# Reshaping a Minibinder's Interface

The target was a pentatricopeptide repeat-containing protein from *Fagus sylvatica*, or possibly one domain of it.

Target sequence: MIDSGCYPDLFVCDVYVKTSLLCLYANCGYLGHAHKVFDEIPEKNVVSWTAIISGYIGVGQYREAIDMFRMLVEMGLRPDGFTIVRVLFACTQLGD

Starting binder sequence: MDIIELAIETASEIIRNSGDKEIKKDAHFIVEVYIERAYEDGDKEEAERAYEIVRREAEEGLKN

Co-folded model of the target and the binder:
Amino acid sequence: MIDSGCYPDLFVCDVYVKTSLLCLYANCGYLGHAHKVFDEIPEKNVVSWTAIISGYIGVGQYREAIDMFRMLVEMGLRPDGFTIVRVLFACTQLGD
Amino acid sequence: MDIIELAIETASEIIRNSGDKEIKKDAHFIVEVYIERAYEDGDKEEAERAYEIVRREAEEGLKN
Repeated sequence: MIDSGCYPDLFVCDVYVKTSLLCLYANCGYLGHAHKVFDEIPEKNVVSWTAIISGYIGVGQYREAIDMFRMLVEMGLRPDGFTIVRVLFACTQLGD
Repeated sequence: MDIIELAIETASEIIRNSGDKEIKKDAHFIVEVYIERAYEDGDKEEAERAYEIVRREAEEGLKN
């Protein structure tokens, strides 16, 4: 199904679908797929960065999550409080 | 006690007590991002409290 009735703006629908796929793959622990989808999102935002960071944390790849967080900040994006708490959790796991 | 304050106190302990320099740098960076975000959001009290927690933990680490 390449088009399930999402016609109002193909660009907006494409970004929405990719962001949804990213969240799905990340929540299921399929980080290779999640990262490929993430790379394909043309204009990444806090939602897409949060999803990939959460995915790395969910499979215990804490160093990678912290590195992604640094890149989010370097891009000039503003992480939300839940992202900050999750990345601090990653630090506690590495220091353990 | 909210979850963010607990996280800041935990990060401050990591900064003071960890033997791993990279983890210390990571924790310090993340706390500074939080403080900056709090100032930008107008939560000056929150930002100042977070800063004071970090400062006190660093000073106690020096005494020890």

All structures and binding effects described here were computed, and none was measured.

## The start of helix 1 and the end of helix 2

Round 1 put valine in place of the binder's Ile3. Neither the variant nor the baseline, the best design so far, was predicted to be the better binder. The shorter side chain lost its contact with target Val85, apparently at little cost, and the starting design stayed.

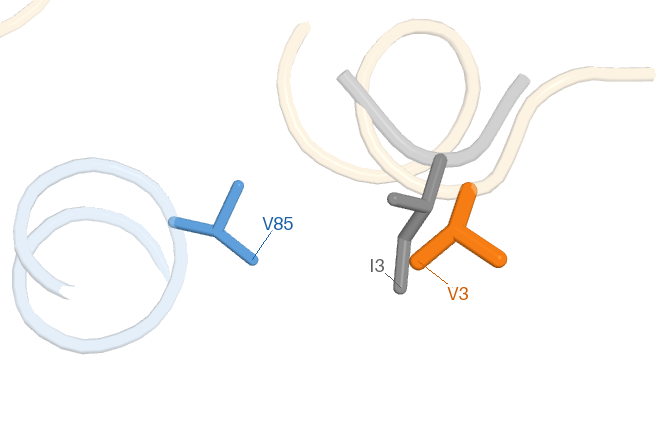
Valine in place of Ile3 near target Val85, with the old side chain gray, the new one orange and the target blue. The close-ups each come from a single predicted structure, whose polar contacts are dashed; some don't hold up in repeat predictions, and the text doesn't count them.

With valine in place of Ile14 and glutamine in place of Arg37, predicted association improved in round 2, and both mutations entered the baseline. Val14 kept target Thr92 but let go of Cys91. Arg37 had sat near the target's likewise positive Arg78, whereas neutral Gln37 rested against it and kept a hydrogen bond to the target's Pro79 backbone. Relieved repulsion was a plausible cause, though neither mutation was tested alone.

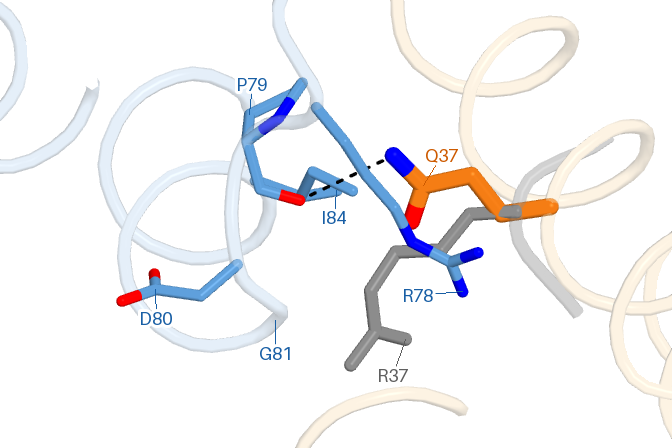
Glutamine in place of Arg37, with target Arg78, Pro79 and Asp80.

Round 3's variant, with leucine in place of Ile3, was expected to bind more tightly than the baseline, and replaced it. Isoleucine had by then only grazed target Val85, while leucine lay against target Gly81 and Phe82. Leucine is the same size but branches farther from the backbone, which probably suited this patch.

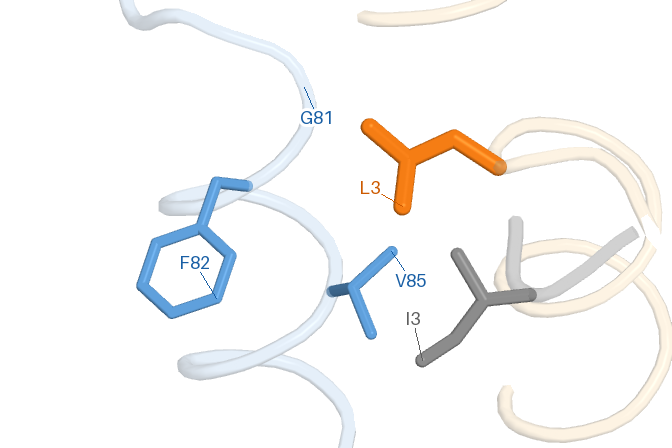
Leucine in place of Ile3, with target Gly81, Phe82 and Val85.

Round 4 tried glutamine in place of Ala11 and glutamate in place of Gln37. The baseline was by far the better predicted binder. Glu37 formed a salt bridge with target Arg78, but Gln11 lost alanine's contact with target Leu88. A larger, polar residue at that hydrophobic spot may have outweighed the new charge pair.

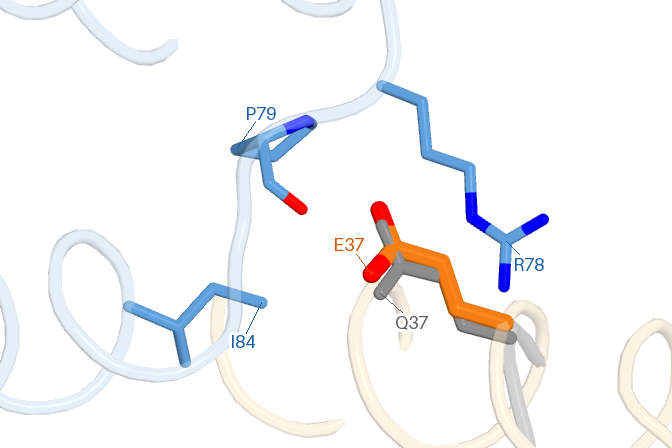
Glutamate in place of Gln37, with target Arg78 and Pro79.

## Along the face of helix 2

With serine in place of Thr10 and glutamate in place of Asp26, modelled association deteriorated in round 5. Serine lacks threonine's methyl group, and lost touch with target Leu88. Asp26 had formed salt bridges with target Arg63 and Arg70, but the longer glutamate paired only with Arg70. Either loss could have mattered.

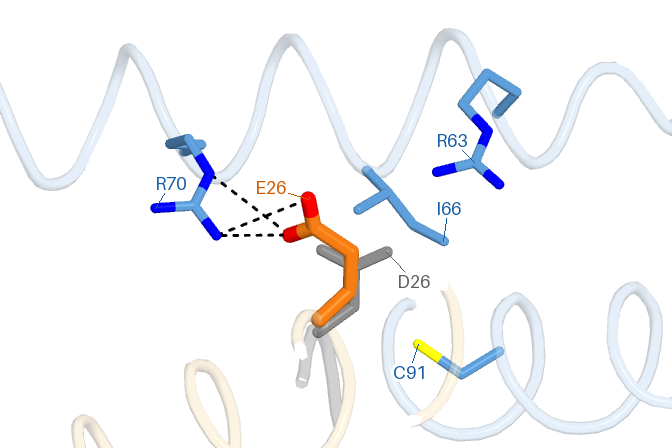
Glutamate in place of Asp26, with target Arg63, Ile66 and Arg70.

Round 6's variant, with tyrosine in place of Lys25 and tryptophan in place of Asp26, was expected to bind far less tightly than the baseline. It could not be placed reliably on the target, so its contacts were unknown. Lys25 had merely brushed target Arg70, making the removal of Asp26's salt bridges the likelier cause.

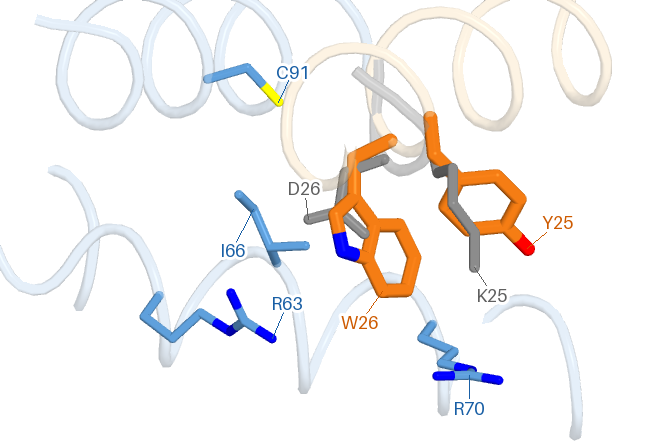
Tryptophan in place of Asp26 and tyrosine in place of Lys25, with target Arg63 and Arg70.

Round 7 put serine in place of Lys25 and alanine in place of Tyr34. Neither design emerged as the better predicted binder, so the baseline stood. Position 25 remained peripheral, and Ala34 kept target Ile84 while losing Gly81. A new salt bridge between binder Glu22 and target Arg63 may have offset the missing ring.

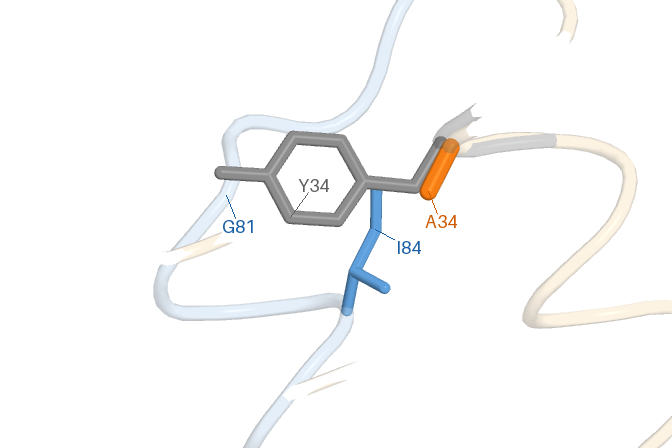
Alanine in place of Tyr34, with target Gly81 and Ile84.

With methionine in place of Phe29 and lysine in place of Gln37, predicted association deteriorated sharply in round 8, and no trustworthy complex emerged. Phe29's ring had covered target Phe69, Arg70 and Val73, and lysine returned a positive charge to the position facing target Arg78. Either change, or both, may have been responsible.

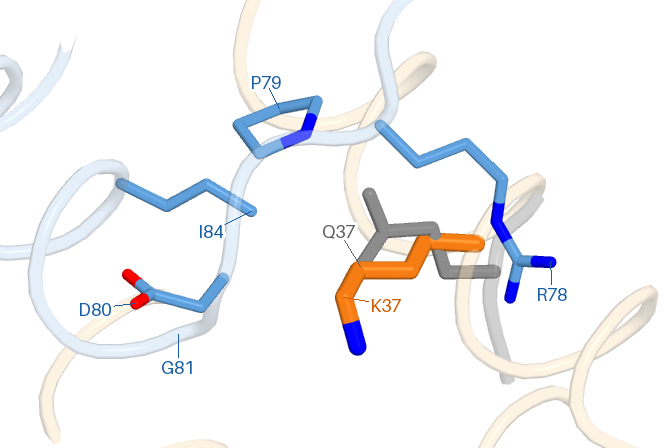
Lysine in place of Gln37, with target Arg78, Pro79 and Asp80.

Round 9's variant, with glutamate in place of Asp26 and methionine in place of Ile30, was expected to bind far more weakly than the baseline. Its position on the target was uncertain. Ile30 had nestled among target Phe69, Ile84, Val87 and Leu88, where flexible methionine may have fitted poorly, although Glu26 had also accompanied round 5's decline.

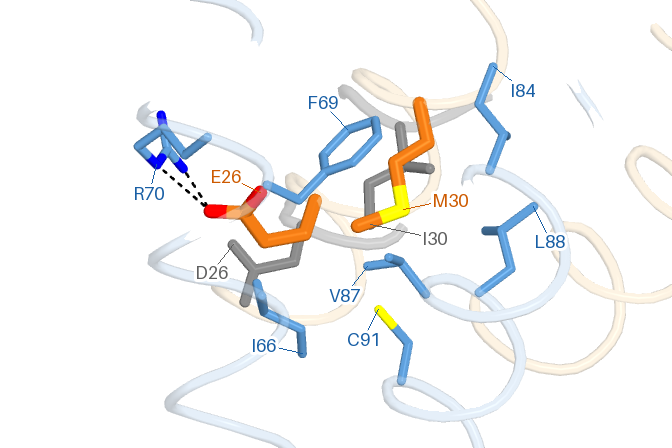
Methionine in place of Ile30 and glutamate in place of Asp26, with target Phe69, Arg70 and Leu88.

## Around target Val85 and Arg78

Round 10 put arginine in place of Leu6 and glutamate in place of Lys25. The predictions favored neither design, and the baseline was retained. Arg6 gave up leucine's contact with target Val85, but binder Ile4 and Ala7 settled against that residue, perhaps compensating. Position 25 still only skimmed target Arg70, despite its reversed charge.

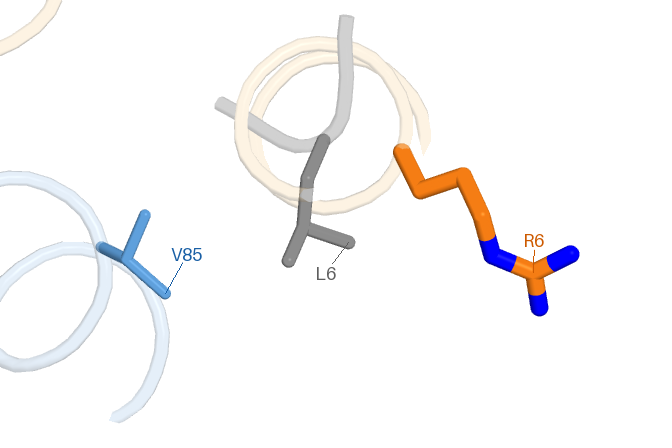
Arginine in place of Leu6, with target Val85.

With tryptophan in place of Gln37, computed association deteriorated in round 11. The ring touched target Arg78, Pro79 and Ile84, but the hydrogen bond to Pro79 gave way to a backbone hydrogen bond with Arg78, and binder Val33 lost its own contact with Pro79. Glutamine's polar fit seemed to be worth more than added bulk.

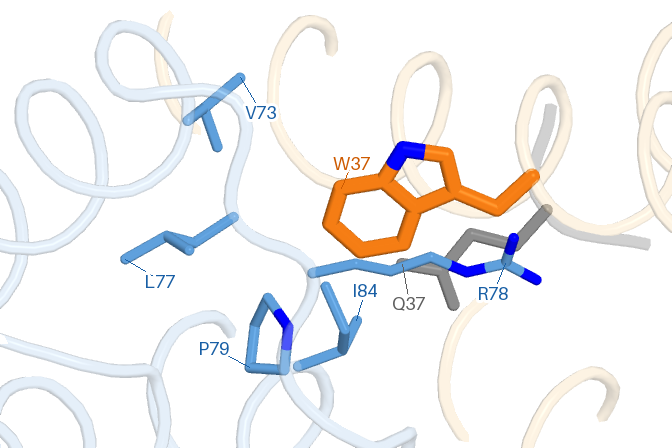
Tryptophan in place of Gln37, with target Arg78, Pro79 and Ile84.

Taken alone in round 12, asparagine in place of Ala7 was predicted to loosen binding relative to the baseline. It pressed on target Val85, which alanine had only grazed, while binder Leu3, Leu6 and Thr10 lost target Gly81, Val85 and Leu88, respectively. The larger residue may have propped helix 1 away.

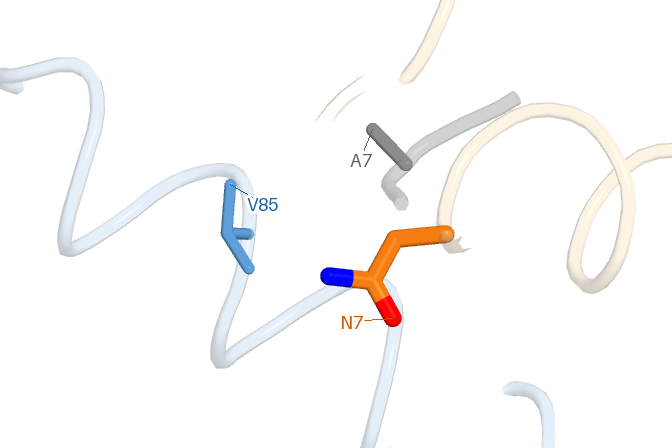
Asparagine in place of Ala7 near target Val85, with the old binder laid onto the new pose.

## The connecting loop and the flanking helices

Round 13 put alanine in place of Ser18 and lysine in place of Gly19. Of the two designs, the variant was the better predicted binder, and it became the baseline. Both new loop residues only brushed target Gly95, but binder Ala27 gained contact with target Cys91, suggesting an indirect effect through the loop's shape.

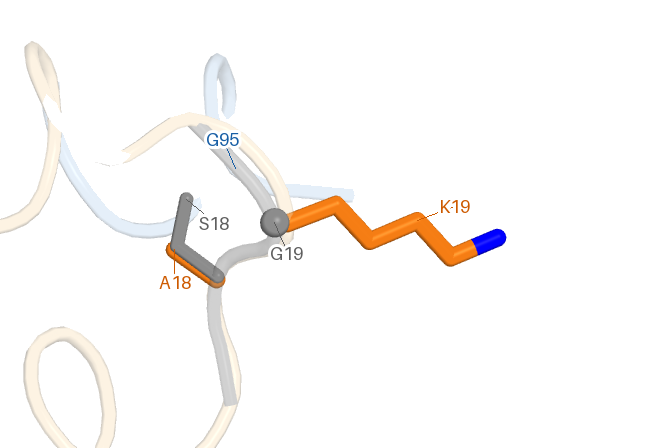
Alanine in place of Ser18 and lysine in place of Gly19, with target Gly95.

With isoleucine in place of Val33, predicted association held in round 14, and the mutation was not adopted. Valine had touched target Phe69, Val73 and Pro79, whereas isoleucine kept only Val73, so this position appeared to have some latitude.

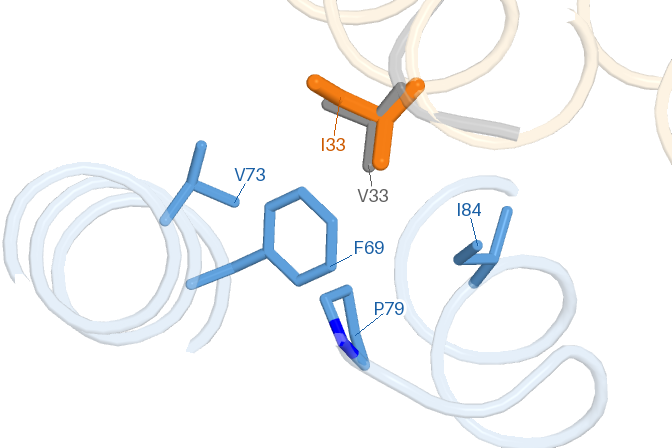
Isoleucine in place of Val33, with target Phe69, Val73 and Pro79.

Round 15's variant, with alanine in place of Ile23 and asparagine in place of Asp41, was expected to bind less tightly than the baseline. Ile23 had spanned target Cys91, Leu94 and Gly95, but alanine reached only Leu94. Neutral Asn41 lost the salt bridge to target Arg78. New contacts between the binder's loop and target Gly95 apparently fell short of compensating.

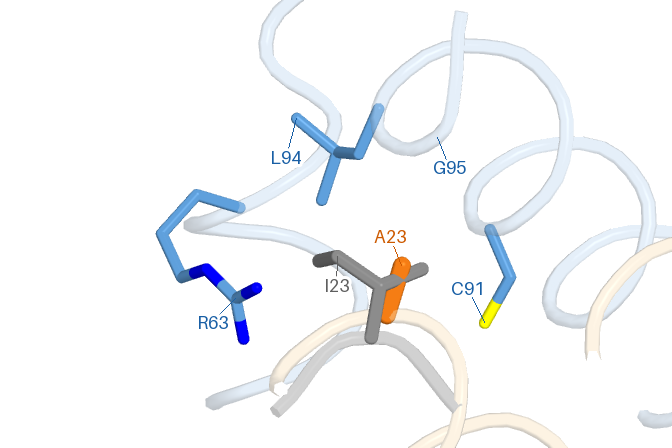
Alanine in place of Ile23, with target Cys91, Leu94 and Gly95.

Round 16 tried phenylalanine in place of Ala7 and tryptophan in place of Asp26. The baseline was much the better binder in the predictions. Phe7 reached target Ile84, Val85 and Leu88, but binder Leu3 and Leu6 lost contacts, as in round 12. Trp26 lay against target Ile66 and Arg70 without aspartate's salt bridges. Both mutations may have contributed.

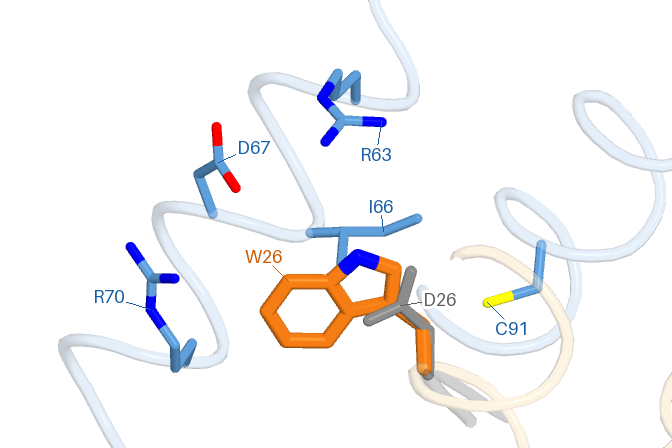
Tryptophan in place of Asp26, with target Arg63, Ile66 and Arg70.

## The interface's outskirts and target Leu88

With serine in place of Asp2 and lysine in place of His28, predicted association improved greatly in round 17, and both were carried forward. Neither position made steady contact with the target before or after, and binder Ile30 lost touch with target Ile84. The contacts did not explain this gain.

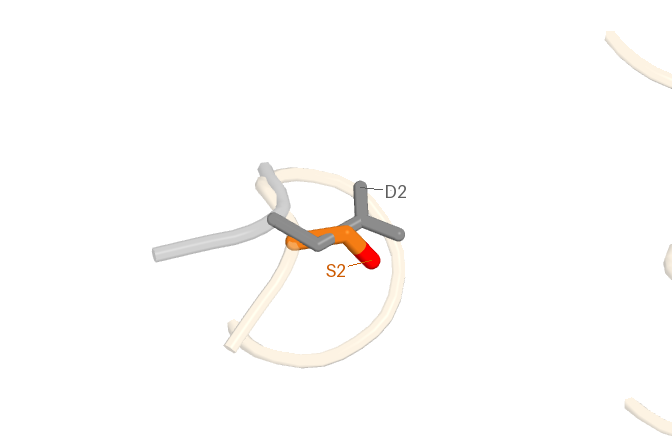
Serine in place of Asp2, with no target residue close enough to be drawn.

Taken alone in round 18, isoleucine in place of Thr10 was expected to give about the same affinity as the baseline, which stayed. Both side chains branch near the backbone and both rested on target Leu88, suggesting that threonine's hydroxyl was dispensable.

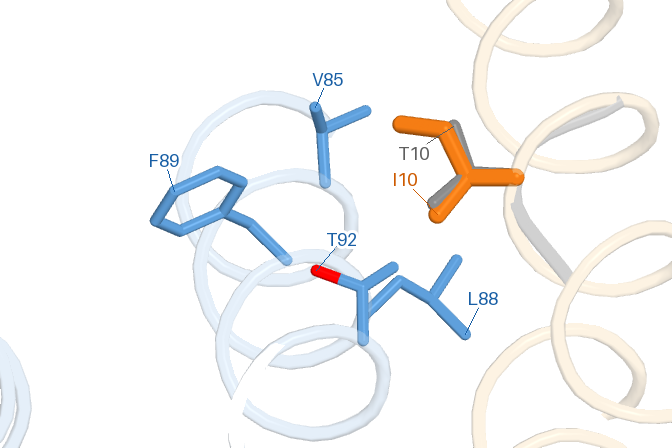
Isoleucine in place of Thr10, with target Val85, Leu88 and Thr92.

## The whole interface

The best design came from round 17 and was predicted to bind far better than the start. Its mutations gave it Ser2, Leu3, Val14, Ala18, Lys19, Lys28 and Gln37.

Final binder sequence: MSLIELAIETASEVIRNAKDKEIKKDAKFIVEVYIEQAYEDGDKEEAERAYEIVRREAEEGLKN

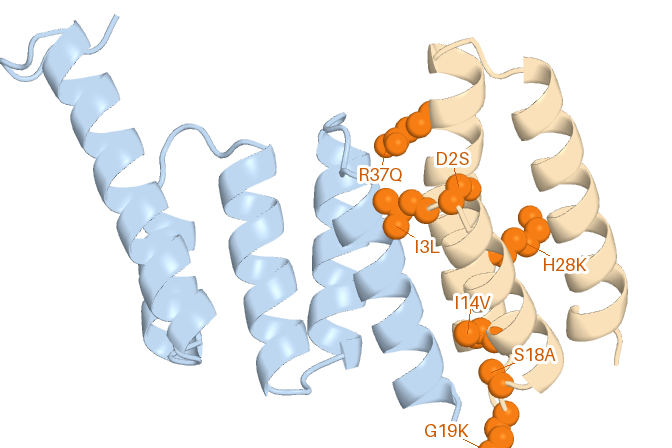
The final complex, with the target pale blue, the binder pale orange and side chains that differ from the start as orange spheres.

The predictions favored a hydrophobic center, with binder Phe29, Ile30 and Val33 over target Phe69, Val73, Val87 and Leu88. Around it, they favored leucine at binder position 3, a small residue such as alanine at 7 and probably 11, and probably a sizable aliphatic side chain at 23. At the polar edges, the preferred designs offered Asp26 to target Arg63 and Arg70, and neutral Gln37 with acidic Asp41 to the target loop bearing Arg78 and Pro79.

The predictions argued against bulk at binder positions 7 and 37. Less directly, since these mutations came in pairs, they also argued against positive charge at 37, methionine at 29 or 30, and replacing Asp26, even with glutamate. Positions with little or no target contact were also worth varying, as the large predicted gain of round 17 showed.